# Fitting a minibinder to the strands of a β-propeller

A site built largely of β-strands poses two chemical problems at once: exposed backbone groups need hydrogen-bond partners, while the nonpolar side chains between them need cover from water. The target here was such a site, on a six-bladed β-propeller from Adineta steineri, and the binder was a 71-residue miniprotein. The structures and changes in binding described here were all computed, and none was measured.

Target sequence: MDKHGFLYVSDIMKDEVRRWRMGEYNEGIIVAGGNGEGDQLSHPTFMFVDEDQTVYVSDWENKRIMKWRKDAKEGRIVAGGNGKGGNLSQLSGPEGIYVNDLGQIYVADAENHRVVRWCEGKEEGEIAVGGNGEENPLNGPVGLVLDDEGNLYVTNHWNHRIQKFEIIL

Starting binder: MYEFDPGPDSPTAQALAQMVAQYLDGHPNVVFDPDRFRVVEANDERIVIEEIETGERVEFPIDIFRIRLVQ

Co-folded model of the target and the binder:
């Protein structure tokens, strides 16, 4: 649900995201997927909707994050899409998405135990938290949120705790 | 040191509530419904969500990790 009173639902059976106005009893409107060559979703999981009703979707099976602007006919790849893997151009099991006011896209890359940050148009992301290392606090990150100070909050697959990550200089 | 304490009605607290709702249900389509649930506490220690009808509360502790830039 966004601030305009719309509900967004990912439909794994139809591989699309639909939008409803709260209280309407109809089929809704497709806002992502369901149409295009090259932008066909497969097993869409999480989504993020910004203030302009732009929809970002974790296209889980295709190992990428897709973006649809409001009323767009076709989606665009904004993260991943270079096969399953652990390098910085790849994702493996993308789940939660958060997009900040600067347009930076944070992705919970669950199977790589990391959160990666992407700027649109870049070939590679940057590790924000986790990844390979001797003291990785992440174990299958799923949900994520940022606050106004840039602190990152993460939920992991099997604990009932929120991890908050603050940057110290 | 500034401690984060946005209060339960802040956009950050509401976003955290949505994240927790999706986590507890295990489904990305779950929506935190403010007509049924409210955030009663959100600070550096925990977020607490209450079901309005029953008064029952769920608490999610927050573990703080400080990331040092290594150069």
């Amino acid at each position: 649900m966004d601030k305009h009173g719309f509900l967004y639902v990912s439909d794994i059976m139809k591989d699309e995201v639909r939008r409803w106005r709260m209280g309407e009893y109809n089929e809704g409107i497709i806002v992502a997927g369901g149409n295009g060559e090259g932008d066909q979703l497969s097993h869409p999981t999480f989504m993020f909707v910004d203030e302009d009703q732009t929809v970002y979707v974790s296209d889980w099976e295709n190992k990428r994050i897709m973006k649809w602007r409001k009323d767009a006919k076709e989606g665009r790849i904004v993260a991943g899409g270079n096969g399953k893997g652990g390098n910085l151009s790849q994702l493996s099991g993308p789940e939660g998405i958060y997009v900040n006011d600067l347009g930076q896209i944070y992705v919970a890359d669950a199977e790589n135990h990391r959160v990666v940050r992407w700027c649109e148009g870049k070939e590679e992301g940057e590790i924000a938290v986790g990844g390979n290392g001797e003291e990785n606090p992440l174990n299958g990150p799923v949900g994520l949120v940022l606050d106004d100070e840039g602190n990152l909050y993460v939920t992991n697959h099997w604990n009932h705790r929120i991890q908050k990550f603050e940057i110290i200089l | 040191m500034y401690e984060f304490d946005p209060g339960p009605d802040s956009p950050t607290a509401q976003a955290l509530a949505q994240m927790v709702a999706q986590y507890l249900d295990g489904h990305p389509n779950v929506v935190f419904d403010p007509d049924r649930f409210r955030v009663v506490e959100a600070n550096d220690e925990r977020i607490v969500i209450e079901e309005i009808e029953t008064g029952e509360r769920v608490e999610f502790p927050i573990d703080i990790f400080r990331i040092r830039l290594v150069q």

In the starting model, the binder's third strand paired with the target's backbone from I162 to I168. Its first helix lay across target residues G143 to V145, Y153 and T155, and the following loop reached the target's V9, S10, T45 and F46. Each candidate was compared with the parent, the best design up to that point.

## The end of the third strand

The first swap, V70P, replaced a binder loop valine that had no steady contact with the target. It was predicted to stabilize the complex and was carried forward. The proline's backbone formed a hydrogen bond with target R117, while binder L69 left the target's I168 and L169 to pack against R117 and A128. Proline restricts the backbone, which may have favored this new path for the tail.

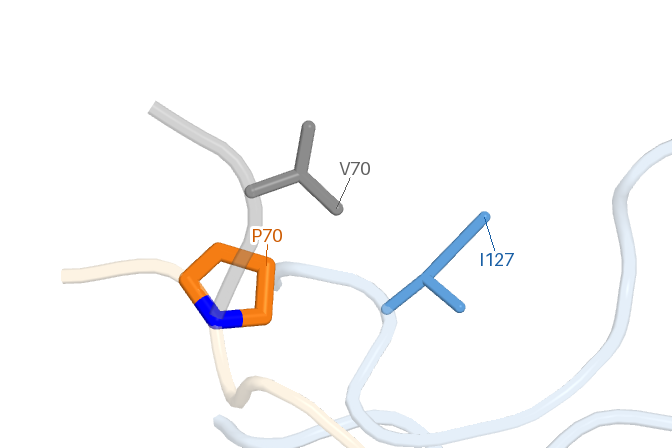
V70P near target I127, with the old binder laid onto the new pose; the old side chain is gray, the new one orange and the target blue. The close-ups each come from a single predicted structure, whose polar contacts are dashed; the discussion ignores those that don't recur across predictions.

## The paired strand, the helix and the loop after it

P28L/I64L changed a binder proline resting on target T45 and F46 and an isoleucine resting on target K164 and E166. The candidate scored below the parent. Both leucines kept those partners, though binder F60 lost touch with target R161. Giving up proline's rigidity or isoleucine's preference for strands could have been responsible.

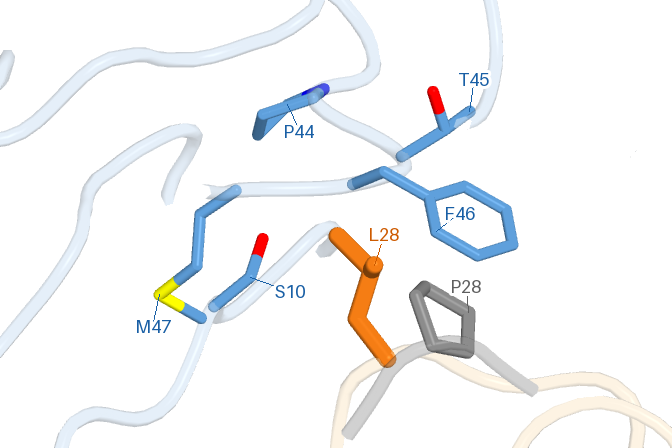
P28L beside target S10, T45 and F46.

In Q22T/D63T, the binder's glutamine had packed on target F46, and its aspartate had formed a salt bridge with target R161. The pair was expected to hurt binding. T22 still touched F46 and T63 kept the strand pairing, but the salt bridge became a hydrogen bond from a neutral side chain. Either that or threonine's poor fit in a helix might explain the result.

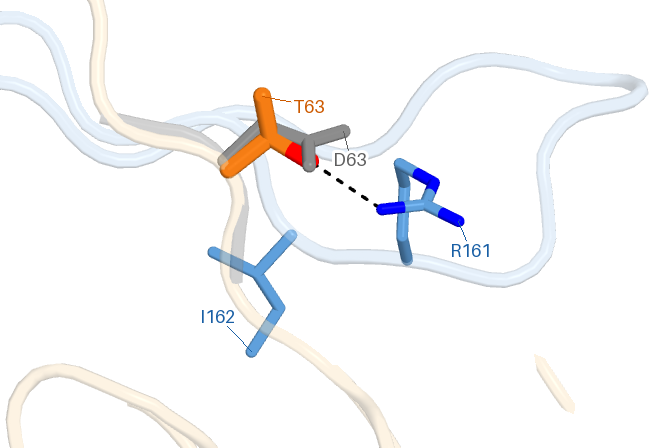
D63T with target R161 and I162.

M19L altered the center of the helix face, where the binder's methionine covered target G143, L144, V145, Y153, T155 and I162. It scored level with the parent and was not kept. Leucine missed V145 and I162 but covered the rest, apparently enough for this largely nonpolar patch.

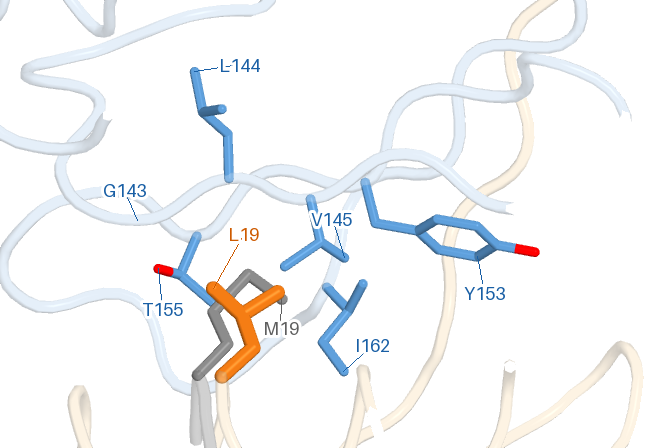
M19L against target G143, L144, V145, Y153, T155 and I162.

F4Y/I64D combined a swap at a binder phenylalanine that grazed target Y153 and K164 with another at the isoleucine on K164 and E166. It was predicted to destabilize the complex. Y4 remained peripheral, whereas D64 stopped packing on K164 and placed a negative charge near E166. Repulsion was a plausible cause, although the swaps were not separated.

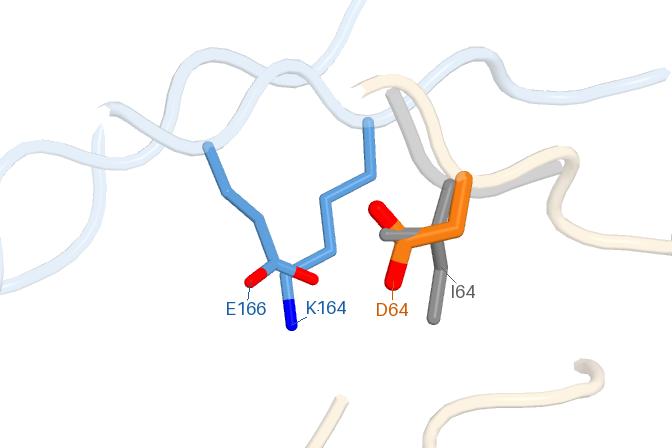
I64D next to target K164 and E166.

P28L/I47W again replaced the proline on target T45 and F46, along with a second-strand isoleucine that only brushed target I162. This candidate fell far below the parent in score. W47 packed on I162, but binder Y23, N29 and F60 all lost contacts. Since the earlier P28L candidate had suffered less, the bulky tryptophan probably added to the damage.

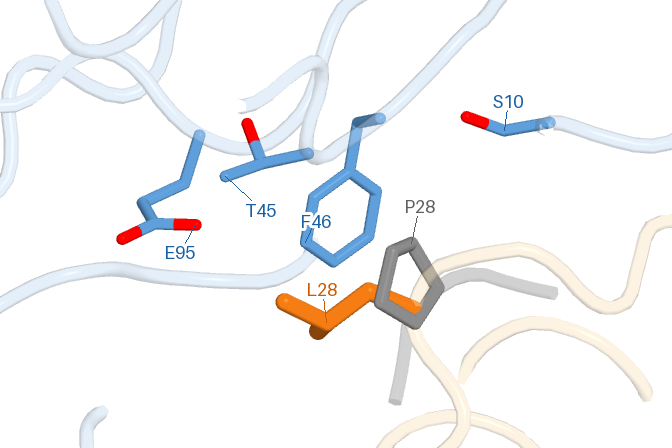
P28L with target S10, T45, F46 and E95.

R68M/L69M changed a binder arginine in slight contact with target I168 and the leucine lying on target R117, A128 and I167. The prediction was a less stable complex. M68 stayed marginal, and M69 no longer packed on R117, suggesting that the more flexible methionine filled this spot less well.

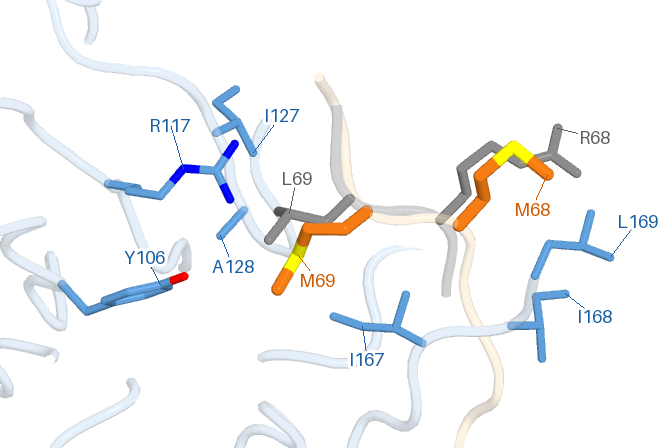
R68M/L69M among target R117, A128, I167, I168 and L169.

P61I replaced the binder proline that packed on target R161 and paired with the backbone of I162. It was expected to hurt. Isoleucine, which has the backbone NH that proline lacks, added a hydrogen bond to target H160, but binder Y23 lost its bonds to the backbone of N159 and H160. The gain in the strand seemed to come at the helix's expense.

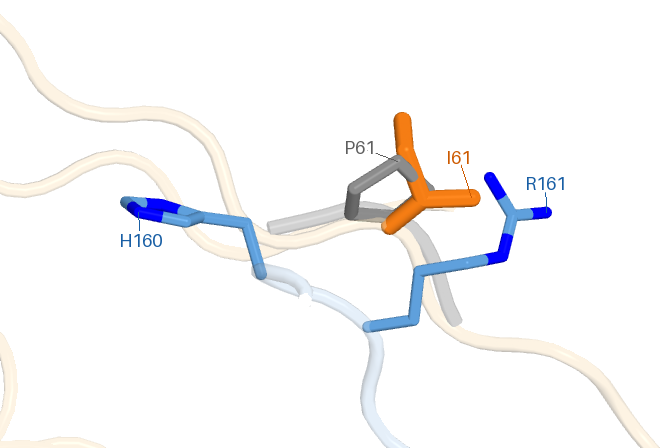
P61I beside target H160 and R161.

L16E/D63Y exchanged the binder leucine on target Y153 and the aspartate bridged to target R161. Severe destabilization was predicted, and the binder could not be placed with confidence. No new contacts could be read, though putting a charge on a nonpolar face and removing a salt bridge were both plausible liabilities.

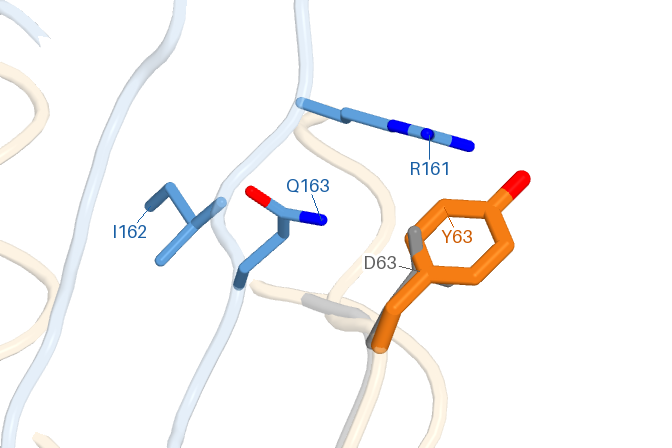
D63Y near target R161, I162 and Q163.

P28V/F60N changed the proline on target T45 and F46 together with the binder phenylalanine that covered target H160, R161 and I162. It scored far below the parent, with no reliable model of the complex. A small, polar asparagine could hardly supply the ring's cover, but the share of each swap remained unknown.

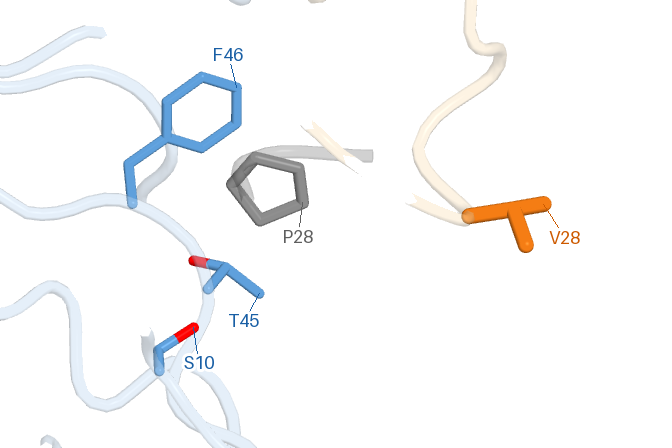
P28V, laid onto the earlier design's pose, near target S10, T45 and F46.

## The helix face and the outer contacts

A15R/L16Y enlarged two binder helix residues that had rested on target V145 and Y153, respectively. The pair was expected to hurt greatly. Yet R15 formed a salt bridge with target D148 and hydrogen bonds with Y98 and the L146 backbone, and Y16 bonded to Y153. Binder Y23, N29 and F60 lost contacts, so the added bulk may have shifted the helix. New polar bonds also have to repay the cost of shedding water.

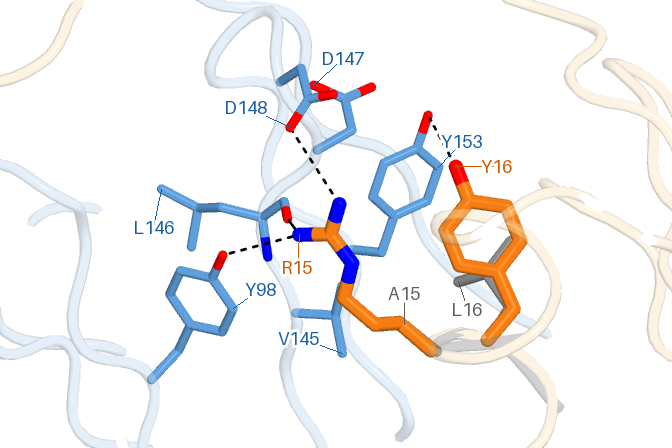
A15R/L16Y with target Y98, V145, L146, D148 and Y153.

M19L/Y23Q revisited the central methionine and changed the binder tyrosine that packed on target T155 and H160 and hydrogen-bonded to N159 and H160. The candidate scored above the parent and took its place. L19 covered the old patch except for I162, while Q23 bonded to T155 and the backbone of N156 and N159. Because M19L alone had been neutral, the gain probably came from glutamine, perhaps in concert with leucine. Its slim amide, both donor and acceptor, appeared to suit this target loop.

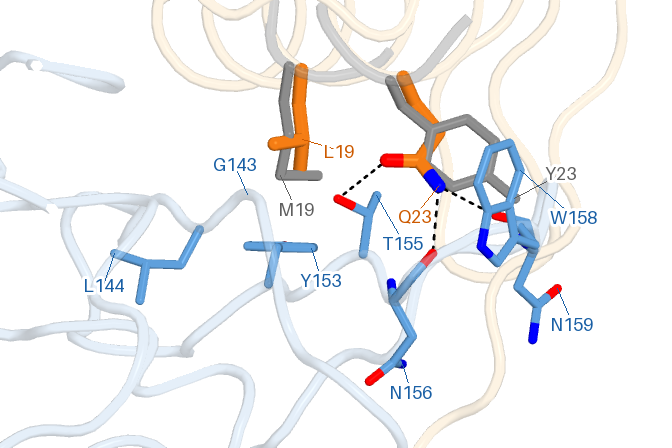
M19L/Y23Q against target G143, L144, Y153, T155, N156 and N159.

A15F/L16W put aromatic rings in place of the alanine on target V145 and the leucine on target Y153. A large loss of stability was predicted. Both rings kept those partners and W16 also reached target I162, but binder F60 and L69 lost packing on target R161 and R117. As with A15R/L16Y, the helix seemed to have little room for extra bulk.

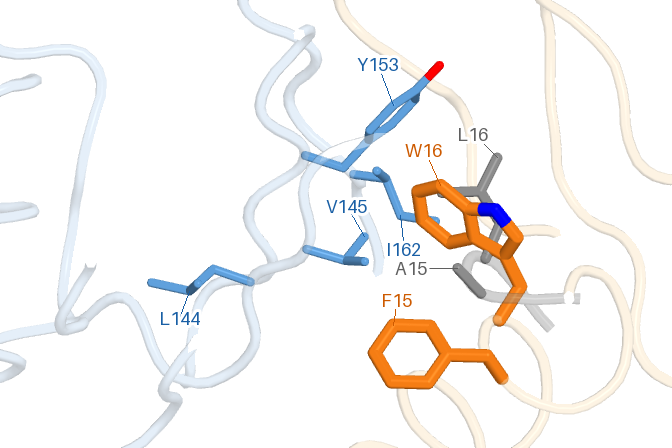
A15F/L16W over target L144, V145, Y153 and I162.

F65Y/L69M altered the binder phenylalanine among target P137, Q163 and F165 and the leucine on target Y106, R117, A128 and I167. It scored below the parent. Y65 kept its packing and added a hydrogen bond to Q163, while M69 again lost R117. Both L69M candidates had now fallen short, which cast suspicion on methionine without isolating it.

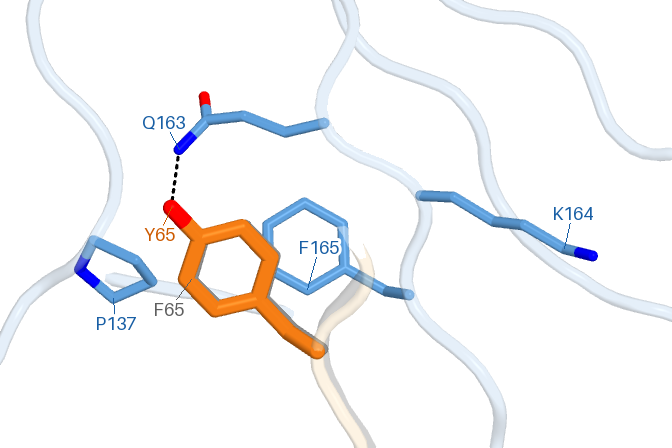
F65Y with target P137, Q163, K164 and F165.

P28W changed only the proline on target T45 and F46, and was predicted to destabilize the complex. Tryptophan kept F46 and reached target V142 but left T45, and binder N29 came away from target V9. Every candidate lacking this proline had scored lower, consistent with its compact ring setting the loop's shape.

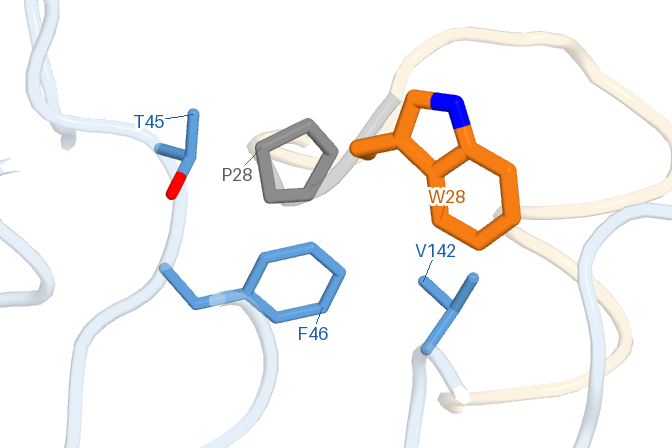
P28W near target T45, F46 and V142.

## The helix and the binder's loops

D25G removed a binder helix aspartate with no steady target contact. The swap was expected to help and was retained. Glycine made no contact either, but binder T12 now packed on target Y153, and N29 traded packing on target S10 for a hydrogen bond to its side chain. Greater backbone freedom near the helix's end may have let the following loop settle.

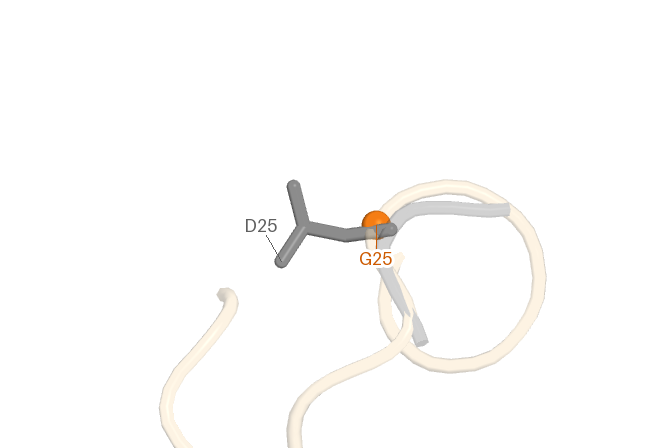
D25G, with no target residue close enough to be drawn.

P6G/R36K changed two binder loop residues, neither in steady contact with the target. Predicted to stabilize the complex, it became the new parent. The new residues also stayed clear of the target, and the contacts offered no explanation.

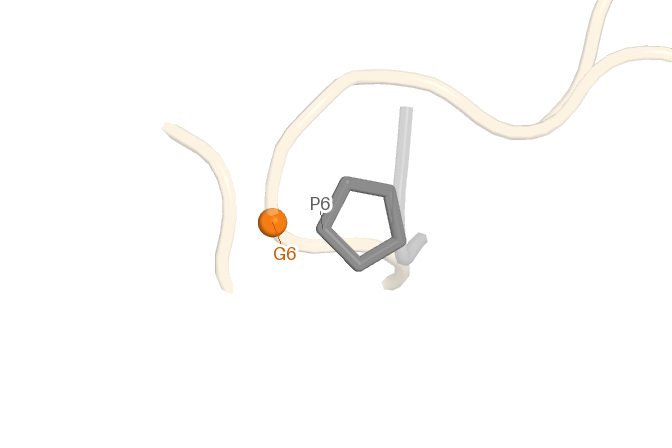
P6G, with no target residue near enough to appear.

L19V shortened the binder leucine lying on target G143, L144, V145 and T155. The candidate scored below the parent. Valine reached only G143 and T155, and although neighboring helix residues gained packing, binder D44 lost its salt bridge to target K164. Valine was probably too short for a patch that methionine and leucine could span, and it is less suited to helices.

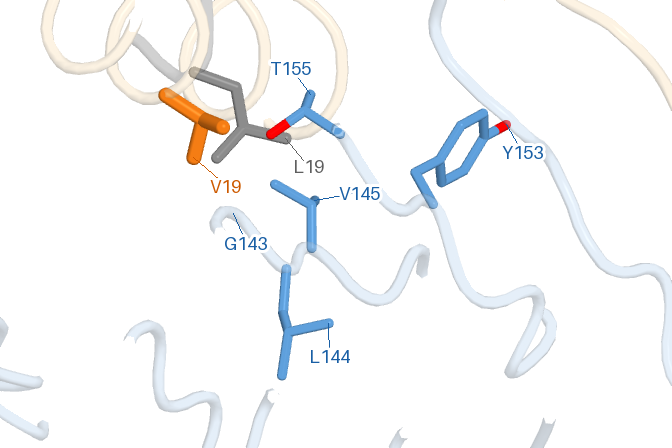
L19V against target G143, L144, V145, Y153 and T155.

N29T replaced the binder asparagine that packed on target V9 and hydrogen-bonded to both the backbone and side chain of S10. It was expected to hurt substantially. Threonine merely packed on S10, presumably lacking the amide's reach and geometry. The side-chain bond had come and gone in other candidates, so the backbone bond was likely the more important loss.

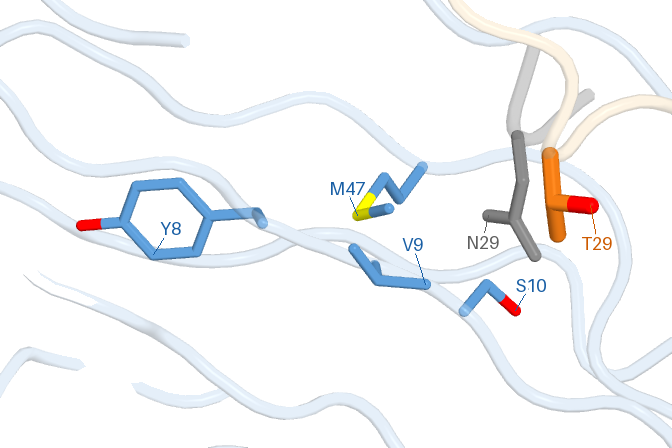
N29T beside target Y8, V9, S10 and M47.

## The interface as a whole

The best design carried P6G/M19L/Y23Q/D25G/R36K/V70P. It scored far above the starting binder, and its interface was modelled with confidence.

Final binder: MYEFDGGPDSPTAQALAQLVAQQLGGHPNVVFDPDKFRVVEANDERIVIEEIETGERVEFPIDIFRIRLPQ

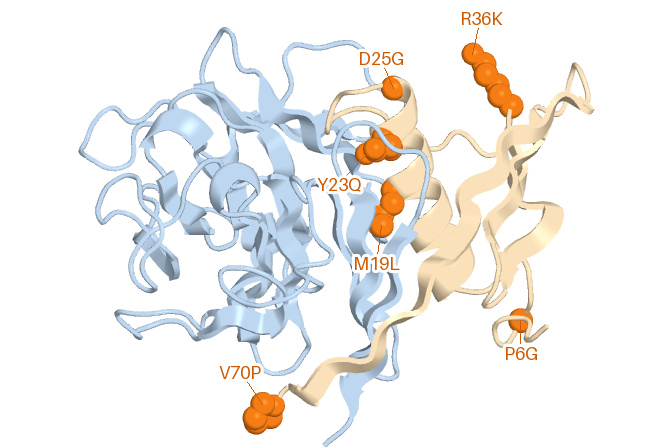
The final complex, with the target pale blue, the binder pale orange and side chains that differ from the start as orange spheres.

The predictions favored a binder strand paired along target I162 to I168, with proline at 61 and a tail that brought L69 and P70 to target R117. They also favored keeping the binder's F60 and F65 as aromatic cover, I64 as nonpolar packing and D63 opposite target R161, although these were tested only in paired swaps.

On the helix, the preferred pattern was alanine at 15, leucine at 16, leucine or methionine at 19, and glutamine at 23 to meet the backbone of target N156 and N159. Beyond it, the models favored glycine at 25, proline at 28 on target T45 and F46, and asparagine at 29 bonded to target S10.

The predictions argued against bulky residues at binder positions 15, 16 and 47, a shortened side chain at 19 and, more tentatively, an acid at 64 beside target E166. Added contacts were a poor guide on their own, since several candidates gained them locally while losing contacts elsewhere and scored lower.